An arginine stands on a helix at the site we are looking at, offering a binder a positive tip for hydrogen bonds and a long stem to lean against. It belongs to our target, a YigZ family protein from a Bacillota bacterium, and the binder is a nanobody. Every structure and every verdict on binding here comes from computation, with no experiment behind it.

The target, possibly one domain of the protein, is: MSSSFLTLEETAQAEITIKKSRFITSAAPINTQEEAEEFIKQISSKHNNATHNVFAYVINEQIQRYSDDGEPSGTAGKPILEVINRKGLVKTVLVVTRYFGGIMLGAGGLVRAYSEAAVKGVETARIAERKLHSQIFVTMNYHLMGVVKREVEKADSKKIKIDYGEQVKMNFYLQPQEAQDLINKLVDVTAAKINVKEGKQSYI

The starting nanobody is: EVQLVESGGGLVQAGGSLRLSCVASGITIIDDIMAWYRQPPGNERDWVATILGDDTYYADSVKGRFTVSRDNAKNTLYLQMNSLEPEDTATYYCWDILNRIWGQGTLVTVSS

Predicted starting complex, target first:
Amino acid sequence: MSSSFLTLEETAQAEITIKKSRFITSAAPINTQEEAEEFIKQISSKHNNATHNVFAYVINEQIQRYSDDGEPSGTAGKPILEVINRKGLVKTVLVVTRYFGGIMLGAGGLVRAYSEAAVKGVETARIAERKLHSQIFVTMNYHLMGVVKREVEKADSKKIKIDYGEQVKMNFYLQPQEAQDLINKLVDVTAAKINVKEGKQSYI
Amino acid sequence: EVQLVESGGGLVQAGGSLRLSCVASGITIIDDIMAWYRQPPGNERDWVATILGDDTYYADSVKGRFTVSRDNAKNTLYLQMNSLEPEDTATYYCWDILNRIWGQGTLVTVSS
């Protein structure tokens, strides 16, 4: 399981014009092939009068697709896919919608246009790094809360939440290698008078 | 800082050859999508050639005469220009499509 991956920060749209043709890129982060296909369907429906709705997506190393959507083979979808791969992106879909402007670009012109449109879309959506984190649950008596909270805050913990009941329940997220070190420290400083439970791992 | 610096331009007789170089600094261009453009005097900048992975693409006006390539060891993009014609006279620019960075250009003049 990879410790991190690159994807898009947000869904975005960008446009460029080349030889009077408009190239509108719709870019989005997605988690599954099904989500990518739904995004493509939505954009294509929105632009149903466009000359082409070309797409490419990468879920992971094994699941990648592109379509030229009626452009000459290899001139549209493949350039977009190459942009995604060269920027090291996964879980990413791009749809480039072309409204033909009356001037033919030729095969090389199309490769250039779709590459540039894809880059503009990625820049607009921004690249984000997602890192694997483990969720950690700590249950403790109230007199231990101060020392536990101090150690959790000293670590690079994320999304710290504290619930006050009969016992204090704290949960937070930490990268796996840091989580083990923190758990060991918490056990040491509390003389093992805490209950620690690891939850799911997720990318944050 | 990323920079692209073109060189190899100059005066050449019609029918001659030149090799342009585009040296990248601050970034590795190996595997980048790269292109050559040219701007004839008094005209717009026109696309010349693109390299995408192992694939190369050329404008119709230069097909068969120009060859784009790169040298991984030198972080350099090349444009080999053969059978030059007066209409090839232009300032030639390299363009990194992925990073959207232009070089400063190198002038090629082809005399009849």

Numbering runs sequentially along each chain, without an antibody scheme. That arginine is Arg86, and the nanobody meets it with CDR1 and CDR3. CDR2 lies by the target's Lys78, Pro79, Gly108 and Val111, while framework residues Tyr37 and Trp47 rest on its Arg112. Each design is compared with the parent sequence, the best so far. Mutations are always in the nanobody, and the residues they touch are the target's.

We begin in CDR2 with Tyr57Asp, where the tyrosine lies against Gly108 and Val111. The calculation strongly disfavors it. No reliable binding pose emerges, perhaps because the ring is lost and a new negative charge arrives close to the nanobody's Asp55.

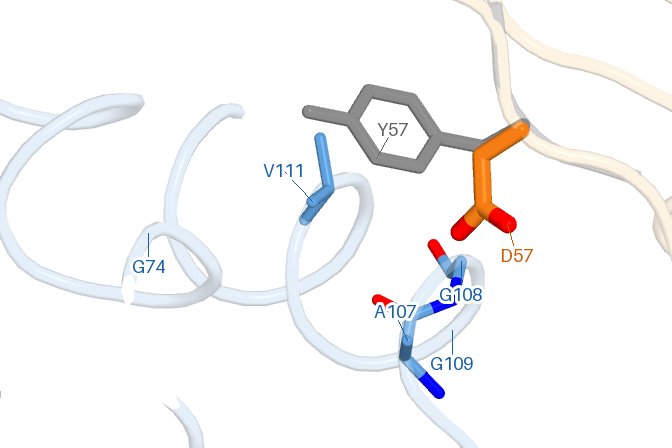
Tyr57Asp is laid onto the parent's pose near Gly108 and Val111, with the old side chain gray, the new one orange and target residues blue. Only one of the repeated predictions is pictured each time, with dashes for its possible hydrogen bonds; only those that persist from model to model count as bonds in the text.

Next comes Asp31Leu + Ile33Thr + Leu52Phe. In CDR1, Asp31 rests on Arg86 and shares a backbone hydrogen bond with it, and Ile33 touches Glu82; in CDR2, Leu52 covers Pro79. Predicted affinity is lower. The placement is uncertain, and we cannot single out a culprit.

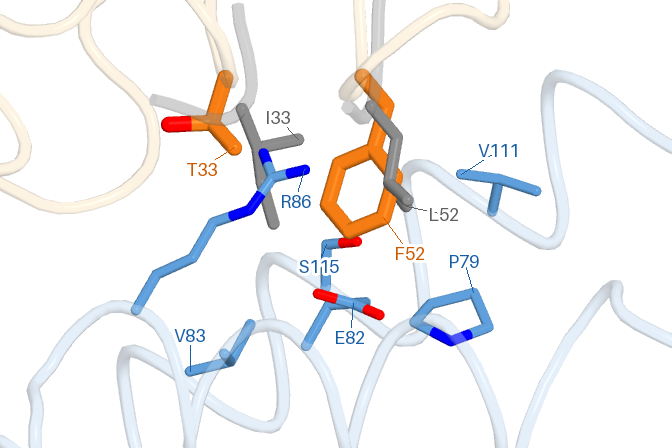
Leu52Phe and Ile33Thr are shown with Pro79, Glu82 and Arg86.

Now consider Ile29Val + Ile30Arg + Asp55Arg. In CDR1, Ile29 has no lasting contact and Ile30 grazes Arg86, while Asp55 in CDR2 forms a salt bridge with Lys78. The combination is predicted to be beneficial and becomes the parent sequence. Val29 stays clear of the target, Arg30 gains a backbone hydrogen bond with Arg86, and Arg55 only brushes Gly74 and Lys78. Ile33 now leans on Arg86, and Trp47 reaches Gly109. Better seating may outweigh the lost salt bridge, though the credit belongs to the group.

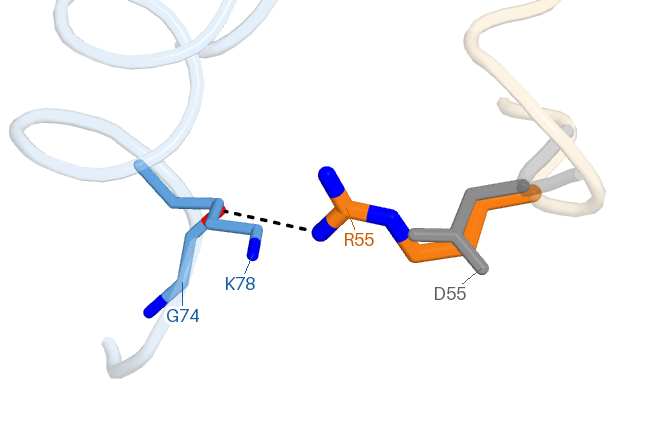
Asp55Arg is shown beside Gly74 and Lys78.

Asp31Gln changes a residue that keeps its backbone hydrogen bond with Arg86. Predicted affinity is much lower, and the model cannot settle on a pose. Although the bond involves backbone, aspartate's short, charged side chain may help position the loop beside the arginine.

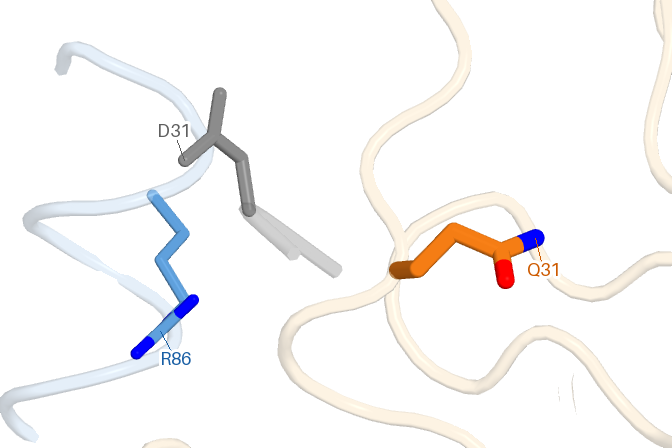
Asp31Gln is laid onto the parent's pose next to Arg86.

With Leu52Tyr, we replace a leucine that now rests against Glu82. This is predicted to be strongly deleterious. No trustworthy complex results; the space may suit leucine's shape better than a long, rigid ring.

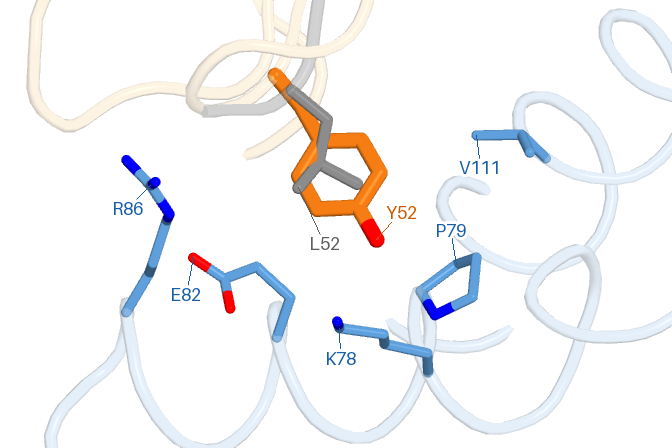
Leu52Tyr is shown with Pro79, Glu82 and Arg86.

The next design is Asp32Ile + Ile33Leu + Arg55Ile. Asp32 in CDR1 skims Arg86, Ile33 leans on it, and Arg55 lightly touches Gly74 and Lys78. The set is heavily disfavored by the calculation. Its pose is unresolved, so the loss of charges and the change of branching cannot be separated.

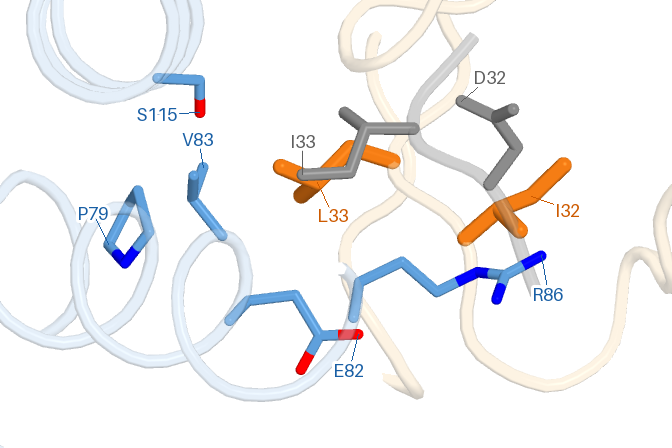
Ile33Leu and Asp32Ile are shown near Glu82, Val83 and Arg86.

Asp32Tyr alters just the aspartate that skims Arg86. Predicted affinity falls sharply, with no dependable docking. So faint a contact hardly explains this, but the aspartate may shape CDR1 or offer useful negative charge near the arginine.

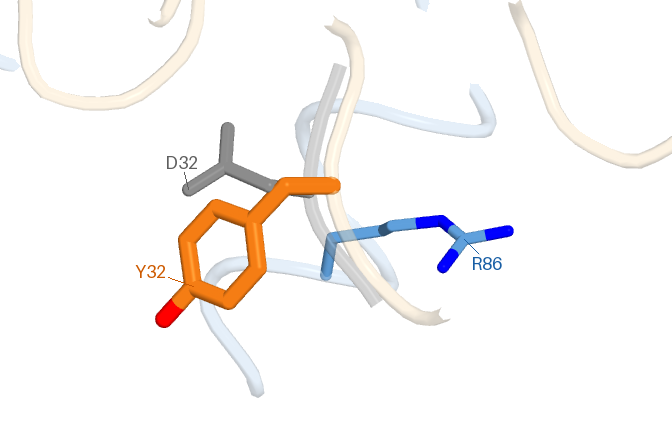
Asp32Tyr is shown beside Arg86.

We return to Tyr57Asp, this time on the current parent sequence, where the ring still lies against Gly108 and Val111. The calculation strongly favors it, and it is carried forward. Asp57 keeps contact with Gly108, Arg55 settles onto Val111, and Leu98 in CDR3 adds packing against Lys87, while Tyr37 no longer rests on Arg112.

Why does the same mutation give the opposite result? Its neighbor at position 55 is now arginine instead of aspartate. Plausibly the charges complement each other, and removing the ring lets the arginine's stem cover Val111. Positions 29 and 30 also differ, so this remains an inference.

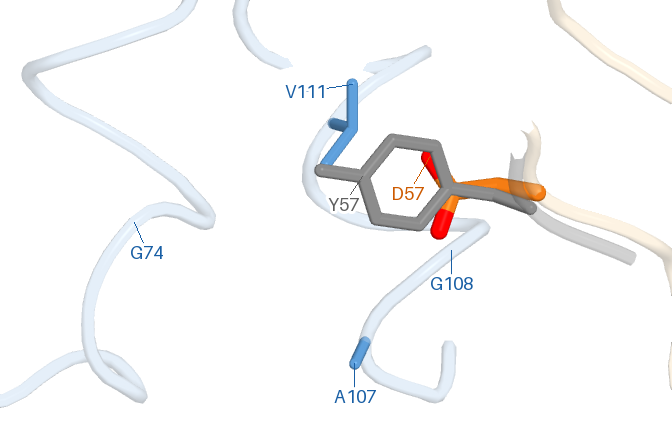
Tyr57Asp is shown with Gly74, Ala107, Gly108 and Val111.

From here we try Leu52Ile + Arg55Lys + Trp95Ser. Leu52 now spans Pro79, Glu82 and Arg86, Arg55 covers Val111, and Trp95 in CDR3 hydrogen-bonds to Glu116. Predicted affinity is far lower. The nanobody finds no convincing position. Losing tryptophan is the most drastic change chemically, but the subtler swaps could matter too.

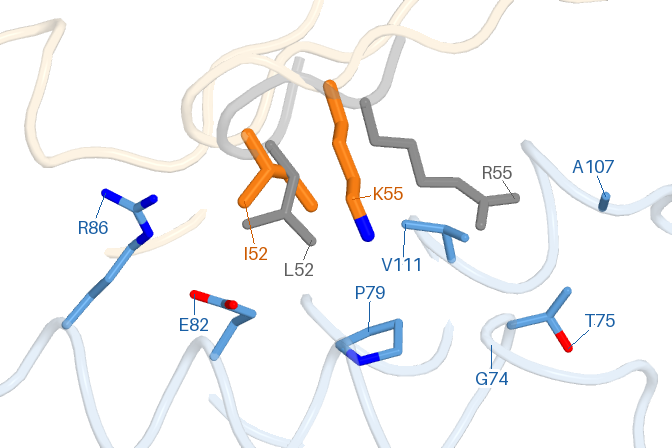
Leu52Ile and Arg55Lys are shown with Pro79, Glu82, Arg86 and Val111.

Leu52Glu + Gly53Asp + Asp57Glu all fall in CDR2, where Leu52 sits against Pro79, Glu82 and Arg86, Gly53 just reaches Arg86, and Asp57 meets Gly108. Together they are predicted to be highly deleterious. The binding mode is uncertain. Extra negative charge near Glu82 is one suspect, and lost glycine flexibility is another.

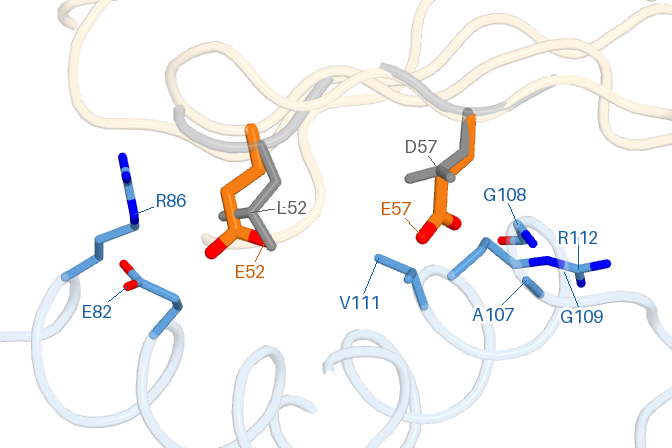
Leu52Glu and Asp57Glu are laid onto the parent's pose near Glu82, Arg86 and Gly108.

Asp31Ser puts a smaller residue at the backbone hydrogen bond with Arg86. It is strongly disfavored by the calculation. Serine only grazes the arginine, the bond disappears, and Ile33 loses its contact there too. Since glutamine also fares poorly, polarity alone seems insufficient.

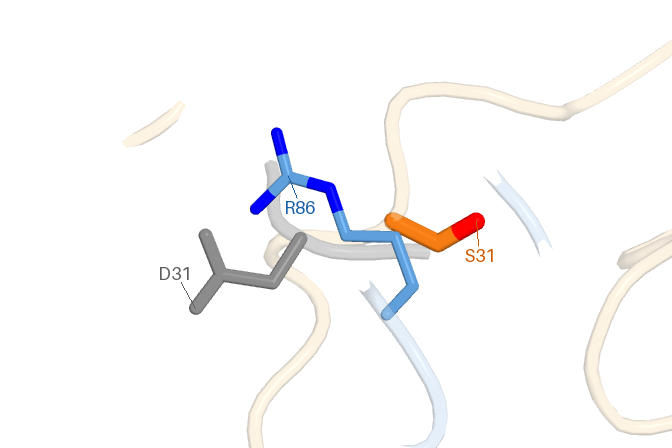
Asp31Ser is shown next to Arg86.

Moving to CDR3, Ile97Phe replaces a side chain nestled against Ser115 and Glu116. Predicted affinity drops a long way. The pose is undetermined, and the ring may be too large to sit against this helix.

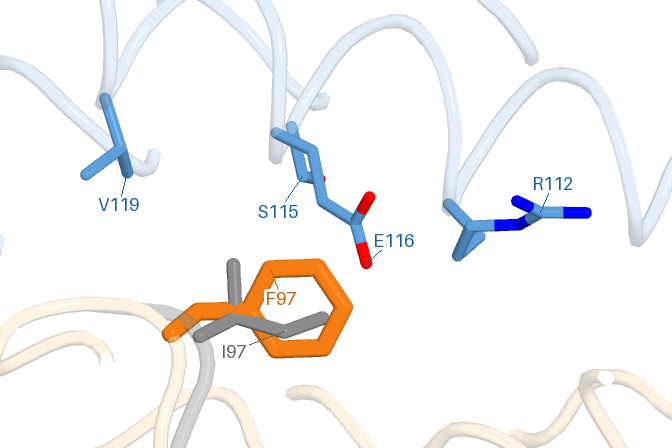
Ile97Phe is laid onto the parent's pose by Ser115, Glu116 and Val119.

Ile97Ser takes the same contact with Ser115 and Glu116 toward a small, polar residue. The mutation is predicted to be very deleterious, and again no clear pose forms. With both larger and smaller residues disfavored, isoleucine probably supplies a close nonpolar fit.

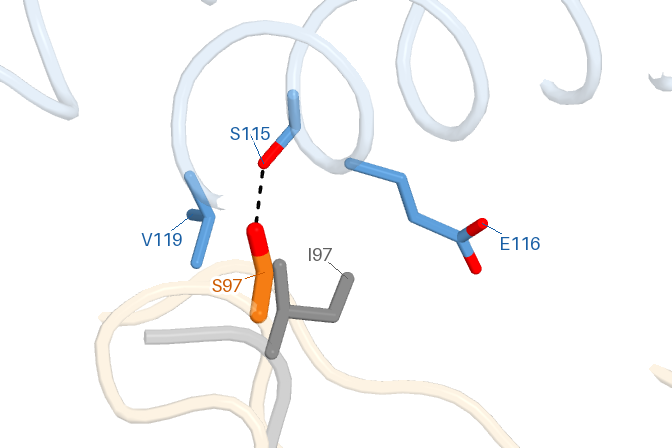
Ile97Ser is shown with Ser115, Glu116 and Val119.

Arg55Asp restores the starting residue where arginine now covers Val111. The calculation disfavors this by a wide margin. We get no credible pose to show whether the Lys78 salt bridge returns. Aspartates occupy both 55 and 57, as in our first design, supporting the idea that these positions work as a pair.

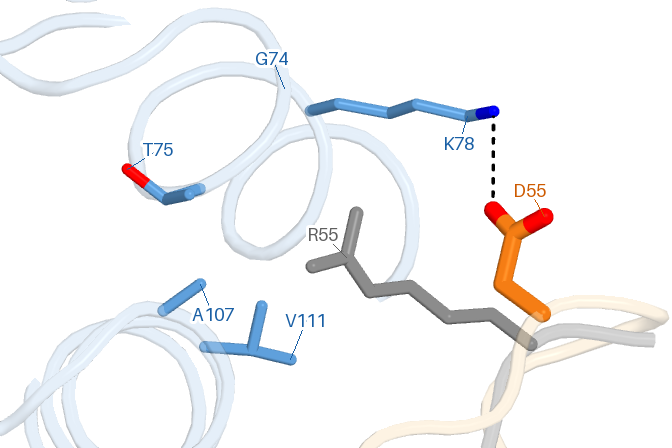
Arg55Asp is shown with Gly74, Lys78 and Val111.

Asp31Trp brings a large ring to the position hydrogen-bonded through backbone to Arg86. Predicted affinity is substantially lower. Tryptophan makes no lasting contact; instead, Asp32 forms a salt bridge with Arg86, and Arg30 brings its own positive charge close. Ile97 leaves Ser115 and Glu116, and Trp47 leaves Gly109, suggesting that a disturbance in CDR1 shifts the whole nanobody.

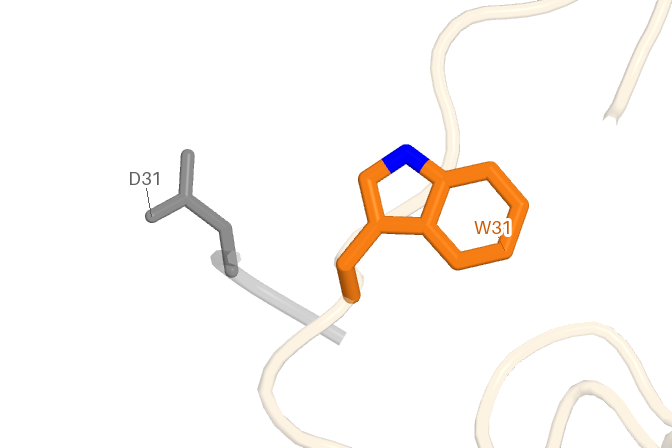
Asp31Trp is shown with the old binder laid onto the new pose, and no target residue is near enough to draw.

In Asp31Ile + Ile33Val + Ile97Thr, the first two positions engage Arg86, by backbone hydrogen bond and by packing, while the third rests on Ser115 and Glu116. The trio is predicted to be strongly deleterious. Val33 keeps its contact, but Ile31 disengages and Thr97 only brushes Glu116 and Val119. Again Asp32 pairs with Arg86 and Arg30 draws near it. Asp57 gains Val111, while Leu98 loses Val83. Positions 31 and 97 are each sensitive alone, so either could be responsible.

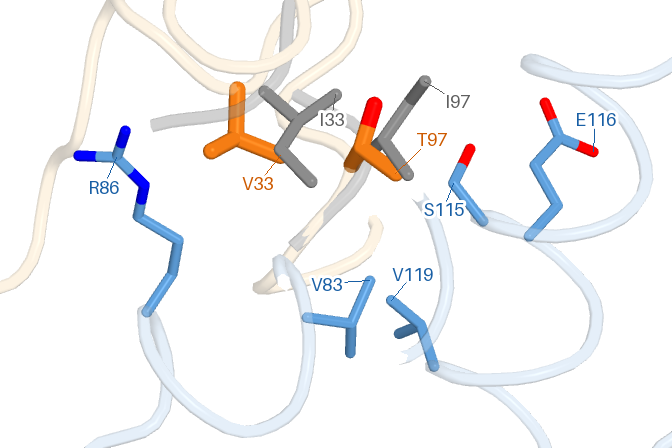
Ile97Thr and Ile33Val are shown with Arg86, Glu116 and Val119.

Leu98Met changes the CDR3 residue that lies against Val83, Arg86 and Lys87 and shares a backbone hydrogen bond with Lys87. Predicted affinity is much lower. Methionine keeps all those contacts, so they do not explain the result; perhaps leucine's branched, less flexible side chain fits more snugly.

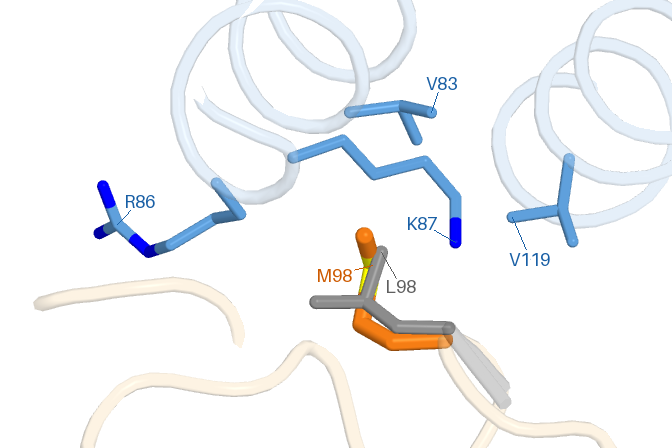
Leu98Met is shown with Val83, Arg86 and Lys87.

Ile97Arg places a positive charge where isoleucine touches Ser115 and Glu116. The calculation strongly disfavors it and yields no secure pose. Despite the nearby glutamate, shape and nonpolar packing appear to matter more here than a possible salt bridge.

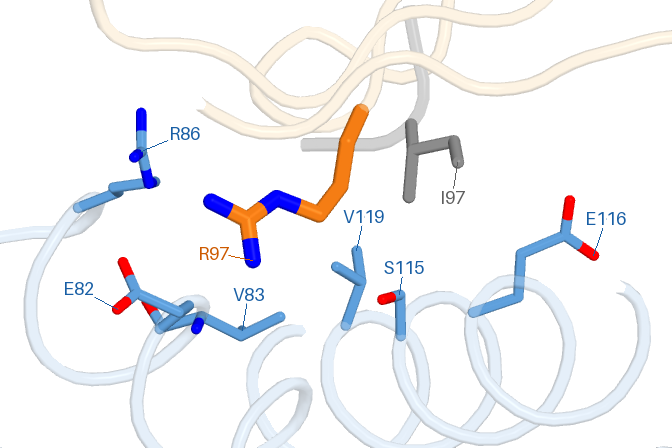
Ile97Arg is laid onto the parent's pose near Ser115, Glu116 and Val119.

The best design, then, carries Ile29Val + Ile30Arg + Asp55Arg + Tyr57Asp. Its predicted affinity is far higher than the starting nanobody's, and its interface is modelled with confidence.

Its sequence is: EVQLVESGGGLVQAGGSLRLSCVASGITVRDDIMAWYRQPPGNERDWVATILGDRTDYADSVKGRFTVSRDNAKNTLYLQMNSLEPEDTATYYCWDILNRIWGQGTLVTVSS

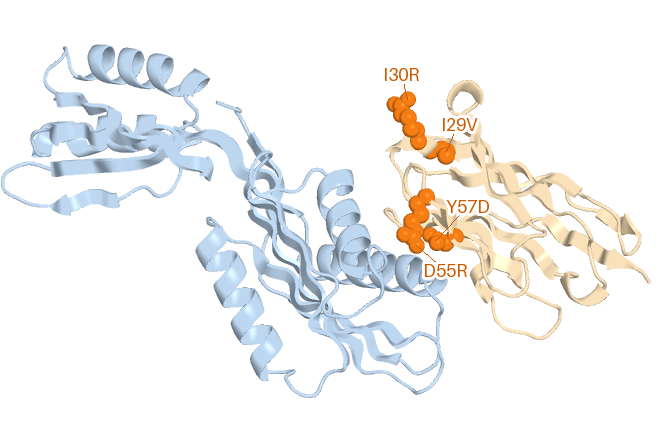
The final complex shows the target in pale blue and the nanobody in pale orange, with side chains that differ from the start as orange spheres.

So what does this target want? Around its Arg86, the predictions favor the nanobody's Asp31 with its backbone hydrogen bond, Asp32 alongside, and nonpolar packing from Ile33, Leu52 and Leu98. Those leucines extend the contact over Pro79, Glu82, Val83 and Lys87. Near the target's Gly108 and Val111, they favor a short aspartate at 57, provided it comes with the long arginine at 55.

Against the target's Ser115 and Glu116, the preferred residue is the compact, branched Ile97. The model also keeps hydrogen bonds from Tyr37 and Trp95 to Glu116, Trp47 over Gly108, Gly109 and Arg112, and Arg100 across Val119, paired with Glu123 despite nearby Lys120. None of those nanobody residues is varied alone, so their individual importance is untested.

The predictions argue against aromatic rings at 31, 32, 52 and 97, against small or charged replacements for Ile97, and against aspartates at both 55 and 57. Even a mild swap such as Leu98Met is predicted to be costly. And as Tyr57Asp shows, what the calculation favors at a position can depend on the sequence around it.